# Shaping a minibinder against Darcynin

A tyrosine on a loop of Darcynin, from Chromobacterium violaceum, offers a binder both an aromatic ring and backbone hydrogen bonds. The surrounding site includes strand edges and nonpolar helix surfaces. An 80-residue minibinder lays its first strand between two target strands and rests its helices alongside.

Target sequence: MKPIYARYPEVRMRWFDAEAFSARCSDVAMFETESVPAFYYLIDALRDSPLMTEPYFEFVDIIPAVEDGFRDYDAQLAQ

Starting binder: SAFIFFLQLKQKSDDHEELAKAFVDFFEKNPEFLKNLYKSGQLEAMRRSMKKLAERAGTPKAEAALARYEELQAEVIAAN

This is the structural model for those sequences.
Amino acid sequence: MKPIYARYPEVRMRWFDAEAFSARCSDVAMFETESVPAFYYLIDALRDSPLMTEPYFEFVDIIPAVEDGFRDYDAQLAQ
Amino acid sequence: SAFIFFLQLKQKSDDHEELAKAFVDFFEKNPEFLKNLYKSGQLEAMRRSMKKLAERAGTPKAEAALARYEELQAEVIAAN
């Protein structure tokens, strides 16, 4: 039986080929979610998979970001 | 209110057959990941990537991995 948080969270993922432009990484995956625990679960599953442990891929970095964070800050100041 | 994460990966193997098989194995064992690709409209983009791996490998086992991915893709679409 899967953990309860694995049943609910939606994690959108987009995959980008970066090999032509980056010396550091071959791929970038962008994850968008309203649930950080759901992202954490998926990353743990990926990290433990043969894709990473053989390895076929290596994690280079995970970069958290906020879309349009500056706009939200400006809106808050205007209240 | 969405949180965004960029995962940077470096490919460590040029064995395209084994890469194709490892991706399919991952998707079979982690159906939530494949469901999330569906919700993101990325199932077809991943199919094109799997096809490139199979083409580069040029082996029956890599073609089988692609075919298996296509089955999983169809199952996810049908279930959602």
């Amino acid at each position: 039986m899967k953990p309860i948080y694995a049943r609910y969270p939606e994690v959108r993922m987009r995959w980008f080929d970066a090999e032509a432009f980056s010396a550091r990484c071959s791929d970038v995956a962008m994850f968008e979610t309203e649930s950080v625990p759901a992202f954490y679960y998926l990353i743990d599953a990926l990290r433990d998979s043969p894709l990473m442990t053989e390895p076929y891929f290596e994690f280079v970095d995970i970069i958290p970001a906020v879309e349009d964070g500056f706009r939200d800050y400006d809106a808050q100041l205007a209240q | 209110s969405a949180f965004i994460f960029f995962l940077q990966l470096k490919q460590k193997s040029d064995d395209h057959e084994e890469l194709a098989k490892a991706f399919v194995d991952f998707f079979e064992k982690n159906p939530e990941f494949l469901k999330n690709l569906y919700k993101s409209g990325q199932l077809e983009a991943m199919r094109r990537s799997m096809k490139k791996l199979a083409e580069r490998a040029g082996t029956p086992k890599a073609e089988a991995a692609l075919a298996r991915y296509e089955e999983l893709q169809a199952e996810v679409i049908a279930a959602n």

Every structure and effect described here is predicted, and none is measured. Each trial makes substitutions in the reference, the best binder so far, and they carry forward only if the variant becomes the new reference.

## Helix 2 and the N-terminus

What does L37I do to the binder's affinity for the target?

Result: Nothing meaningful; predicted affinity holds steady and the reference stays. Leucine and isoleucine both rest against target Met13 from helix 2, suggesting that either branching pattern suits this nonpolar contact.

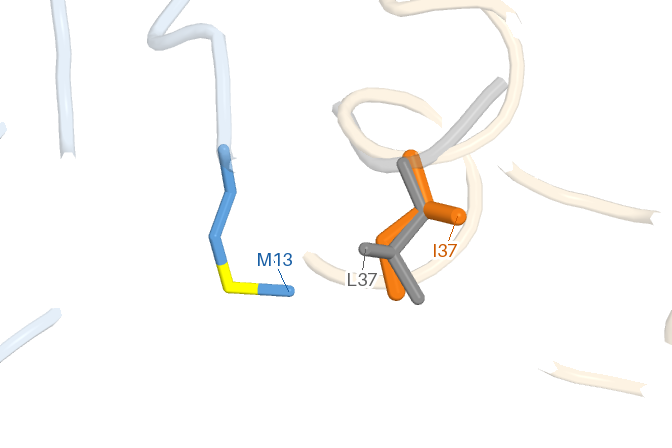
L37I beside target Met13, with the old side chain in gray, the new one in orange and the target in blue. Throughout, dashed lines are the polar contacts of just the one model drawn; the description keeps to bonds found in a majority of the models.

Is the combination of A2P, F26L and E32Q an upgrade?

Result: Yes, a slight predicted upgrade, and it becomes the reference. Binder Pro2 keeps alanine's contact with target Glu32. In helix 1, the smaller Leu26 retains target Leu46 and Leu51 but leaves Ser49. In helix 2, Gln32 reaches target Leu42, whereas glutamate only grazed the target. No substitution can be credited alone.

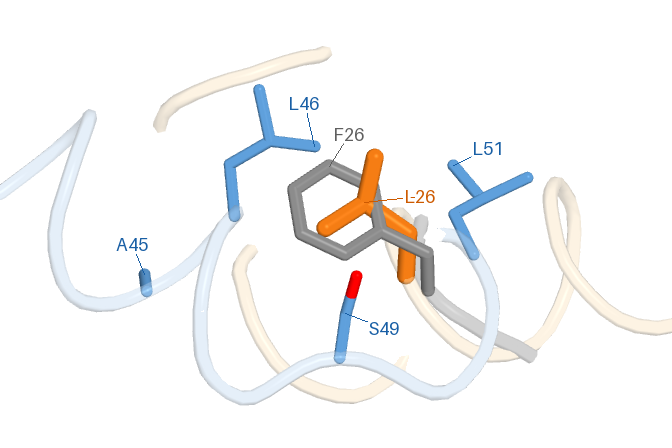
F26L with target Ala45, Leu46, Ser49 and Leu51.

Does P2Q improve complementarity at the interface?

Result: No, predicted binding is essentially unchanged, so Pro2 stays. Glutamine keeps the contact with target Glu32 and adds hydrogen bonds to target Glu34 and the Thr33 backbone. Near a chain terminus, these may merely replace bonds to water.

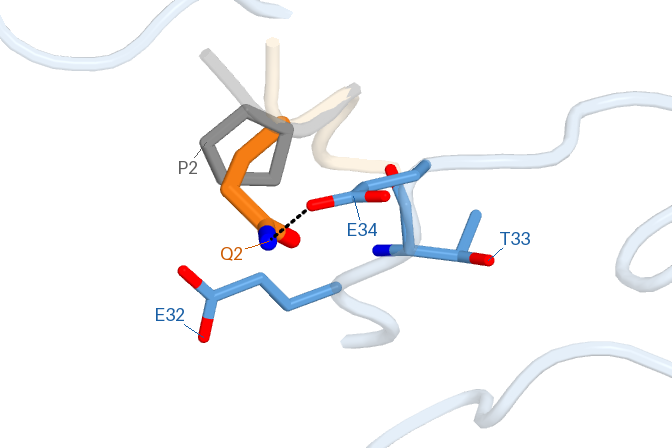
P2Q with target Glu32, Thr33 and Glu34.

## The strand and its flanking contacts

Do L9H and K10L damage binding to the target?

Result: They do; predicted binding suffers greatly, and both are dropped. In the reference strand, Leu9 nestles among target Trp15, Met52, Phe57 and Phe59, while Lys10 touches target Cys25. The variant cannot be placed reliably, so its contacts are unknown. Polar histidine plausibly fits that oily pocket poorly, though its effect is not isolated.

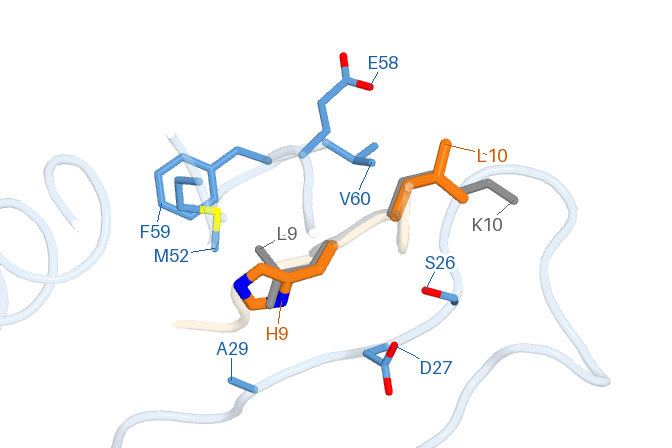
L9H and K10L near target Ser26, Met52, Glu58 and Phe59.

How do K39N and A79E affect binding?

Result: They leave predicted binding about the same, and neither is kept. In helix 2, Asn39 touches target Glu10 as lysine does and adds a hydrogen bond. In helix 4, Glu79 forms a salt bridge with target Lys2, where alanine has no lasting contact. Losses elsewhere, including binder Asn36's hydrogen bond to target Val11, may offset these gains.

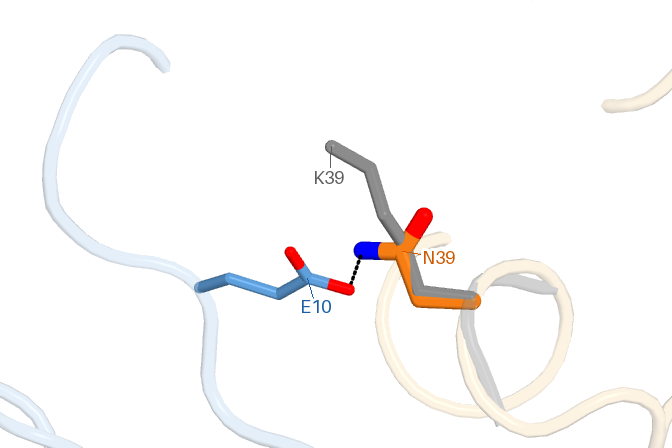
K39N beside target Glu10.

What do K12V, F33V and Q42S do to affinity?

Result: They lower predicted affinity, and the reference stands. Binder Val12 trades a salt bridge with target Glu58 for contact with Pro55. In helix 2, Val33 scarcely reaches the patch of target Met13, Leu42 and Leu46 that phenylalanine covers. In helix 3, Ser42 still touches target Arg14. This trial alone cannot apportion the loss.

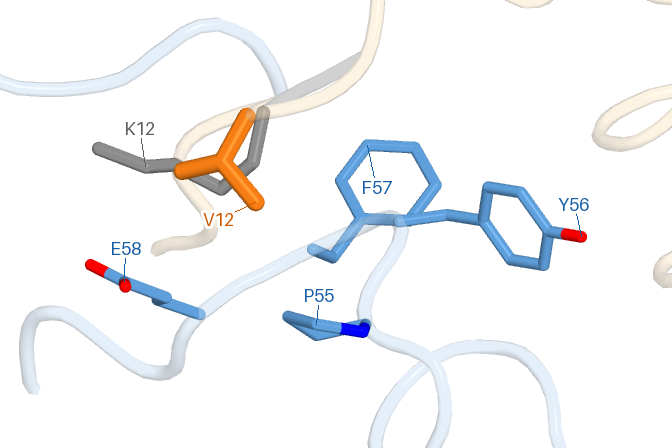
K12V with target Pro55, Tyr56, Phe57 and Glu58.

Is the combination of S1H, A22F and K35G an upgrade?

Result: No, a large predicted downgrade, which is discarded. No dependable bound structure emerges. In the reference, Ser1 and Lys35 only brush the target, while Ala22 sits against target Leu51 and Tyr56. Phenylalanine might crowd that spot, and glycine might loosen helix 2.

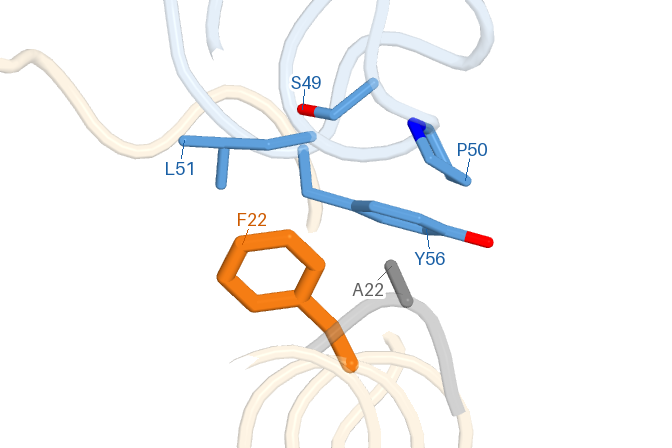
A22F near target Ser49, Pro50, Leu51 and Tyr56.

Do L7S, K10L and A22V improve complementarity?

Result: No, predicted binding worsens, and none is kept. Binder Ser7 preserves the backbone bond to target Ala29 but loses leucine's contact with Ile62. Binder Leu10 keeps lysine's contacts, and Val22 adds target Pro50. A small hydroxyl side chain beside target Phe31 and Phe59 is a likely liability, though it is not tested alone.

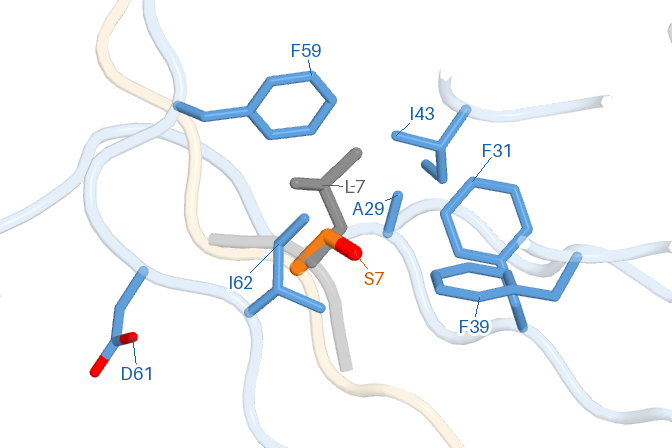
L7S among target Ala29, Phe31, Phe59 and Ile62.

Does K12V by itself damage binding?

Result: It doesn't; predicted binding improves, and this becomes the reference. In the loop after the strand, Val12 gives up the salt bridge with target Glu58, keeps its backbone bond to Tyr56 and gains Pro55. Compact nonpolar packing appears to outweigh the charge pair. The earlier loss alongside F33V and Q42S therefore probably reflects those substitutions or the combination.

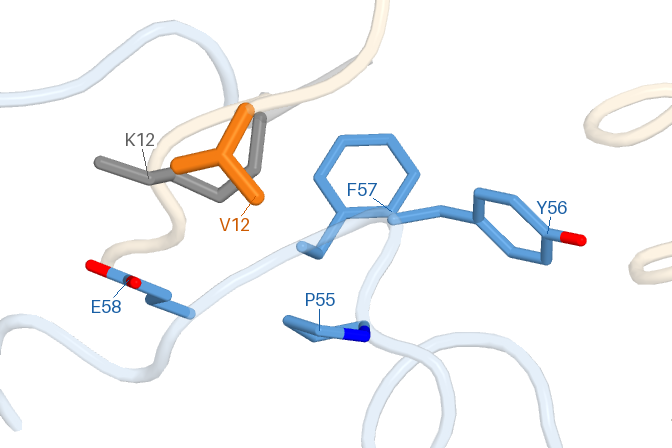
K12V against target Pro55, Tyr56, Phe57 and Glu58.

How do Q8I and S40F affect binding?

Result: They impair predicted binding and are set aside. On the strand, Ile8 keeps its backbone bonds and adds target Val28 and Ile63. In helix 2, Phe40 touches target Arg12 but forfeits serine's hydrogen bond to the Met13 backbone. That bond may matter more than the extra packing.

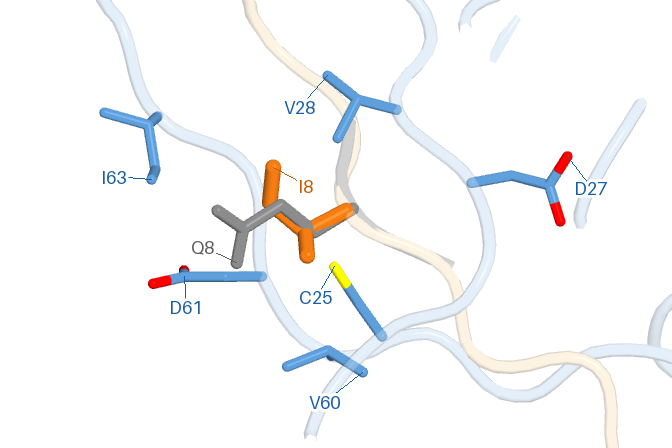
Q8I with target Cys25, Val28, Val60, Asp61 and Ile63.

## The helices and the strand beside them

What do N30H and N36A do to affinity?

Result: They raise predicted affinity greatly, and both enter the reference. Binder His30, in a loop, meets target Ala45 more fully than asparagine and hydrogen-bonds to Tyr41. Binder Ala36 replaces a side-chain bond to target Val11 with a backbone bond to Met13, touching Val11, Arg12 and Met13. Its small size may let helix 2 settle closer, but the credit belongs to the pair.

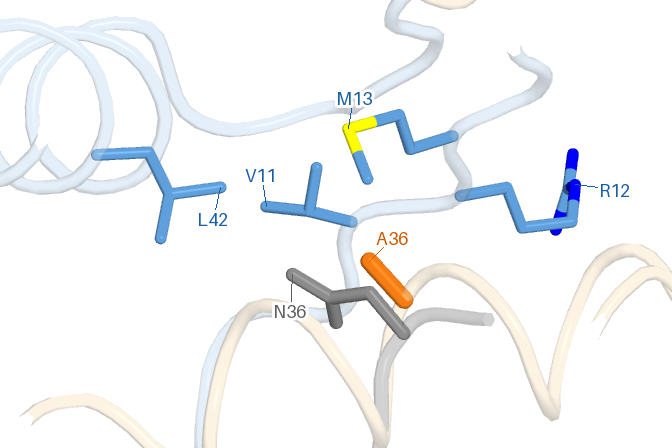
N36A with target Val11, Arg12, Met13 and Leu42.

Is the pairing of S13I and M46S an upgrade?

Result: No, a predicted downgrade, so the reference holds. Binder Ile13 stays against target Tyr56 and gains a backbone bond to it. In helix 3, Ser46 loses methionine's contact with target Trp15. Uncovering that aromatic ring may explain the decline.

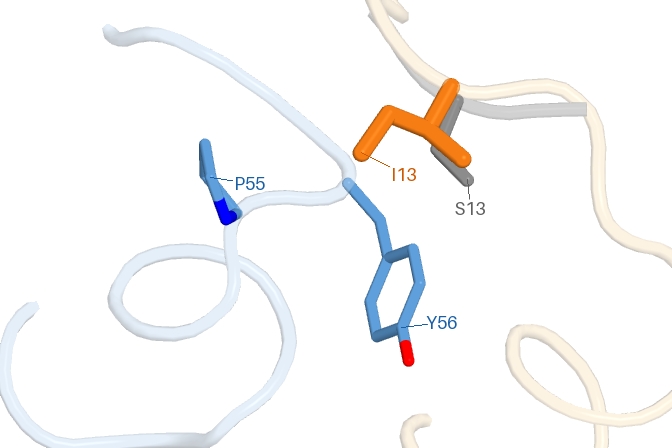
S13I beside target Pro55 and Tyr56.

Do Q8R, F23N and M46I improve complementarity?

Result: No, predicted binding worsens, and all are dropped. Binder Arg8 gains a salt bridge with target Asp61 but approaches the like-charged Arg24. In helix 1, Asn23 gives up nearly all of phenylalanine's contact with target Trp15, Leu51 and Phe57, and binder Ile46 also misses Trp15. Lost nonpolar packing is a plausible cause.

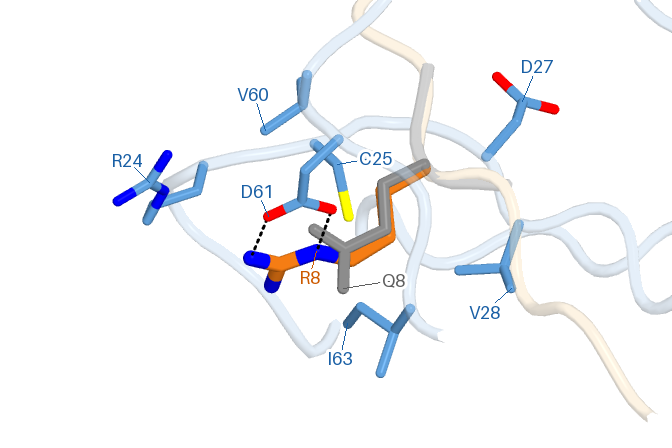
Q8R with target Arg24, Cys25, Val60, Asp61 and Ile63.

Do L7V and A22I damage binding?

Result: They don't; predicted binding is stable, and the reference stays. Binder Val7 keeps target Ala29, Phe31, Phe59 and Ile62 and adds Phe39, suggesting that a shorter side chain can serve if it is nonpolar. Binder Ile22 touches target Pro50, Leu51 and Tyr56, as alanine does.

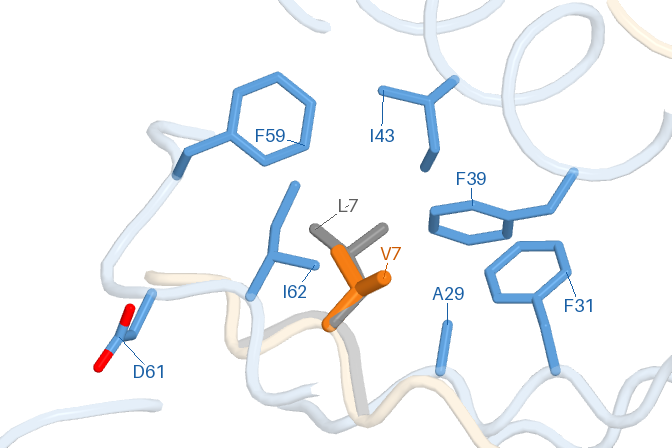
L7V among target Ala29, Phe31, Phe39, Phe59 and Ile62.

How do E18G and Q42S affect binding?

Result: They enhance predicted binding, and both join the reference. In helix 1, Gly18 largely withdraws from target Tyr56, which binder Asp15 now touches. Binder Ser42 loses glutamine's hydrogen bond to the target Trp15 backbone and most of its contact with Arg14. These mostly diminished contacts do not explain the gain.

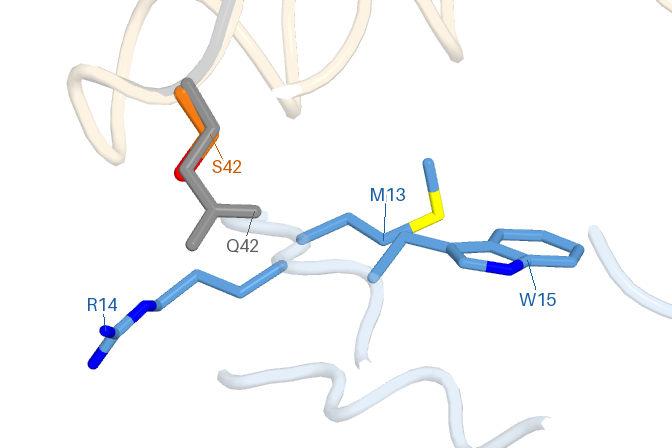
Q42S near target Met13, Arg14 and Trp15.

What do H30K, F33V and K35Q do to affinity?

Result: Nothing meaningful; predicted affinity holds, and none is kept. Binder Lys30 still touches target Ala45, and Gln35 newly reaches target Tyr5. Binder Val33 keeps target Met13 but loses Phe31 and Leu42. A ring at position 33 thus seems dispensable in this combination.

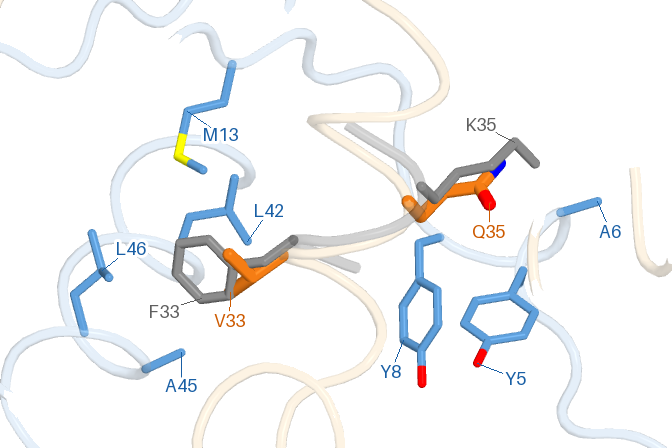
F33V and K35Q near target Tyr5, Met13, Leu42 and Ala45.

## Polar positions along the strand

Is Q11N an upgrade?

Result: No, more of a predicted sidegrade, so Gln11 stays. Asparagine preserves the backbone's hydrogen bond to target Ser26 and the contact with Phe57. Its added bond to the target Tyr56 backbone brings no evident benefit.

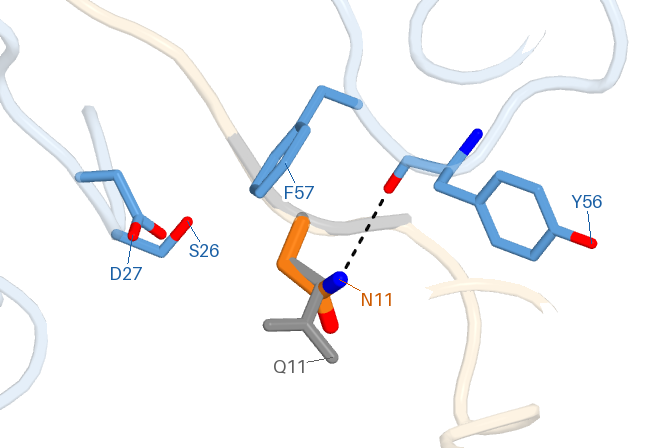
Q11N with target Ser26, Asp27, Tyr56 and Phe57.

Do P2S, Q8V and K39N improve complementarity?

Result: No, predicted binding is about the same, and the reference stands. Binder Ser2 exchanges contact with target Thr33 for a hydrogen bond to Glu32. Binder Val8 retains the backbone bonds to target Val60 and Asp61. Binder Asn39 leaves target Glu10 and bonds to Pro9, Val11 and Arg12. These polar contacts appear roughly interchangeable with the old ones.

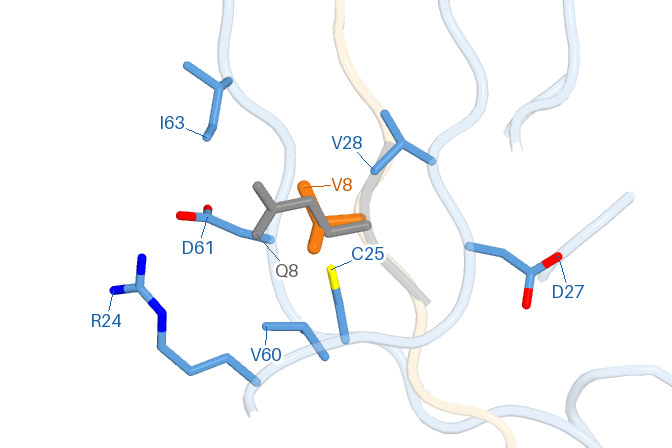
Q8V with target Cys25, Val60 and Asp61.

## The whole interface

The best design carries A2P, K12V, E18G, F26L, N30H, E32Q, N36A and Q42S, and is predicted to bind far better than the starting binder.

Final sequence: SPFIFFLQLKQVSDDHEGLAKAFVDLFEKHPQFLKALYKSGSLEAMRRSMKKLAERAGTPKAEAALARYEELQAEVIAAN

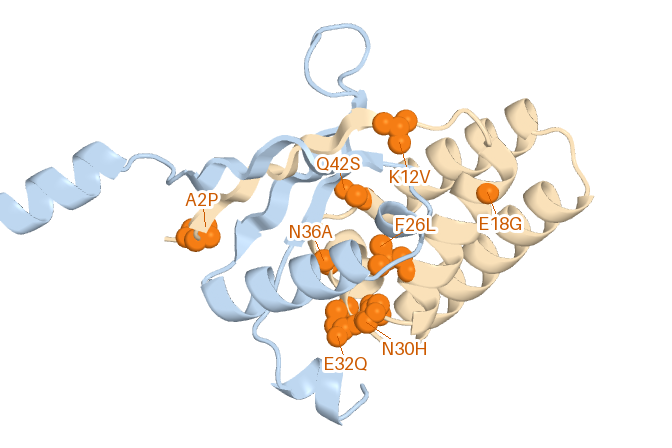
The final complex, with the target in pale blue, the binder in pale orange and side chains that differ from the start as orange spheres.

The predictions favor a binder strand, spanning positions 3 to 11, that pairs with target backbone on both sides. Binder Phe5, Leu7 and Leu9 supply its nonpolar anchors, with valine also tolerated at 7. Just beyond it, valine is preferred to lysine at 12, beside target Pro55 and Tyr56; this is the only gain traced to a single substitution.

Around the helices, the favored designs keep binder Phe23 and Met46 against target Trp15, and binder Ser40 bonded to the target Met13 backbone. Histidine at 30 together with a small alanine at 36 gives the largest predicted gain. Glycine at 18 with serine at 42 also helps, for unclear reasons.

The predictions argue against polar side chains at binder positions 7, 9 and 23, shorter ones at 46, and bulky rings at 22 or 40, although each warning rests on combined substitutions. Extra hydrogen bonds at positions 2, 11 and 39 earn little, so preserving the paired backbone and its nonpolar anchors takes priority.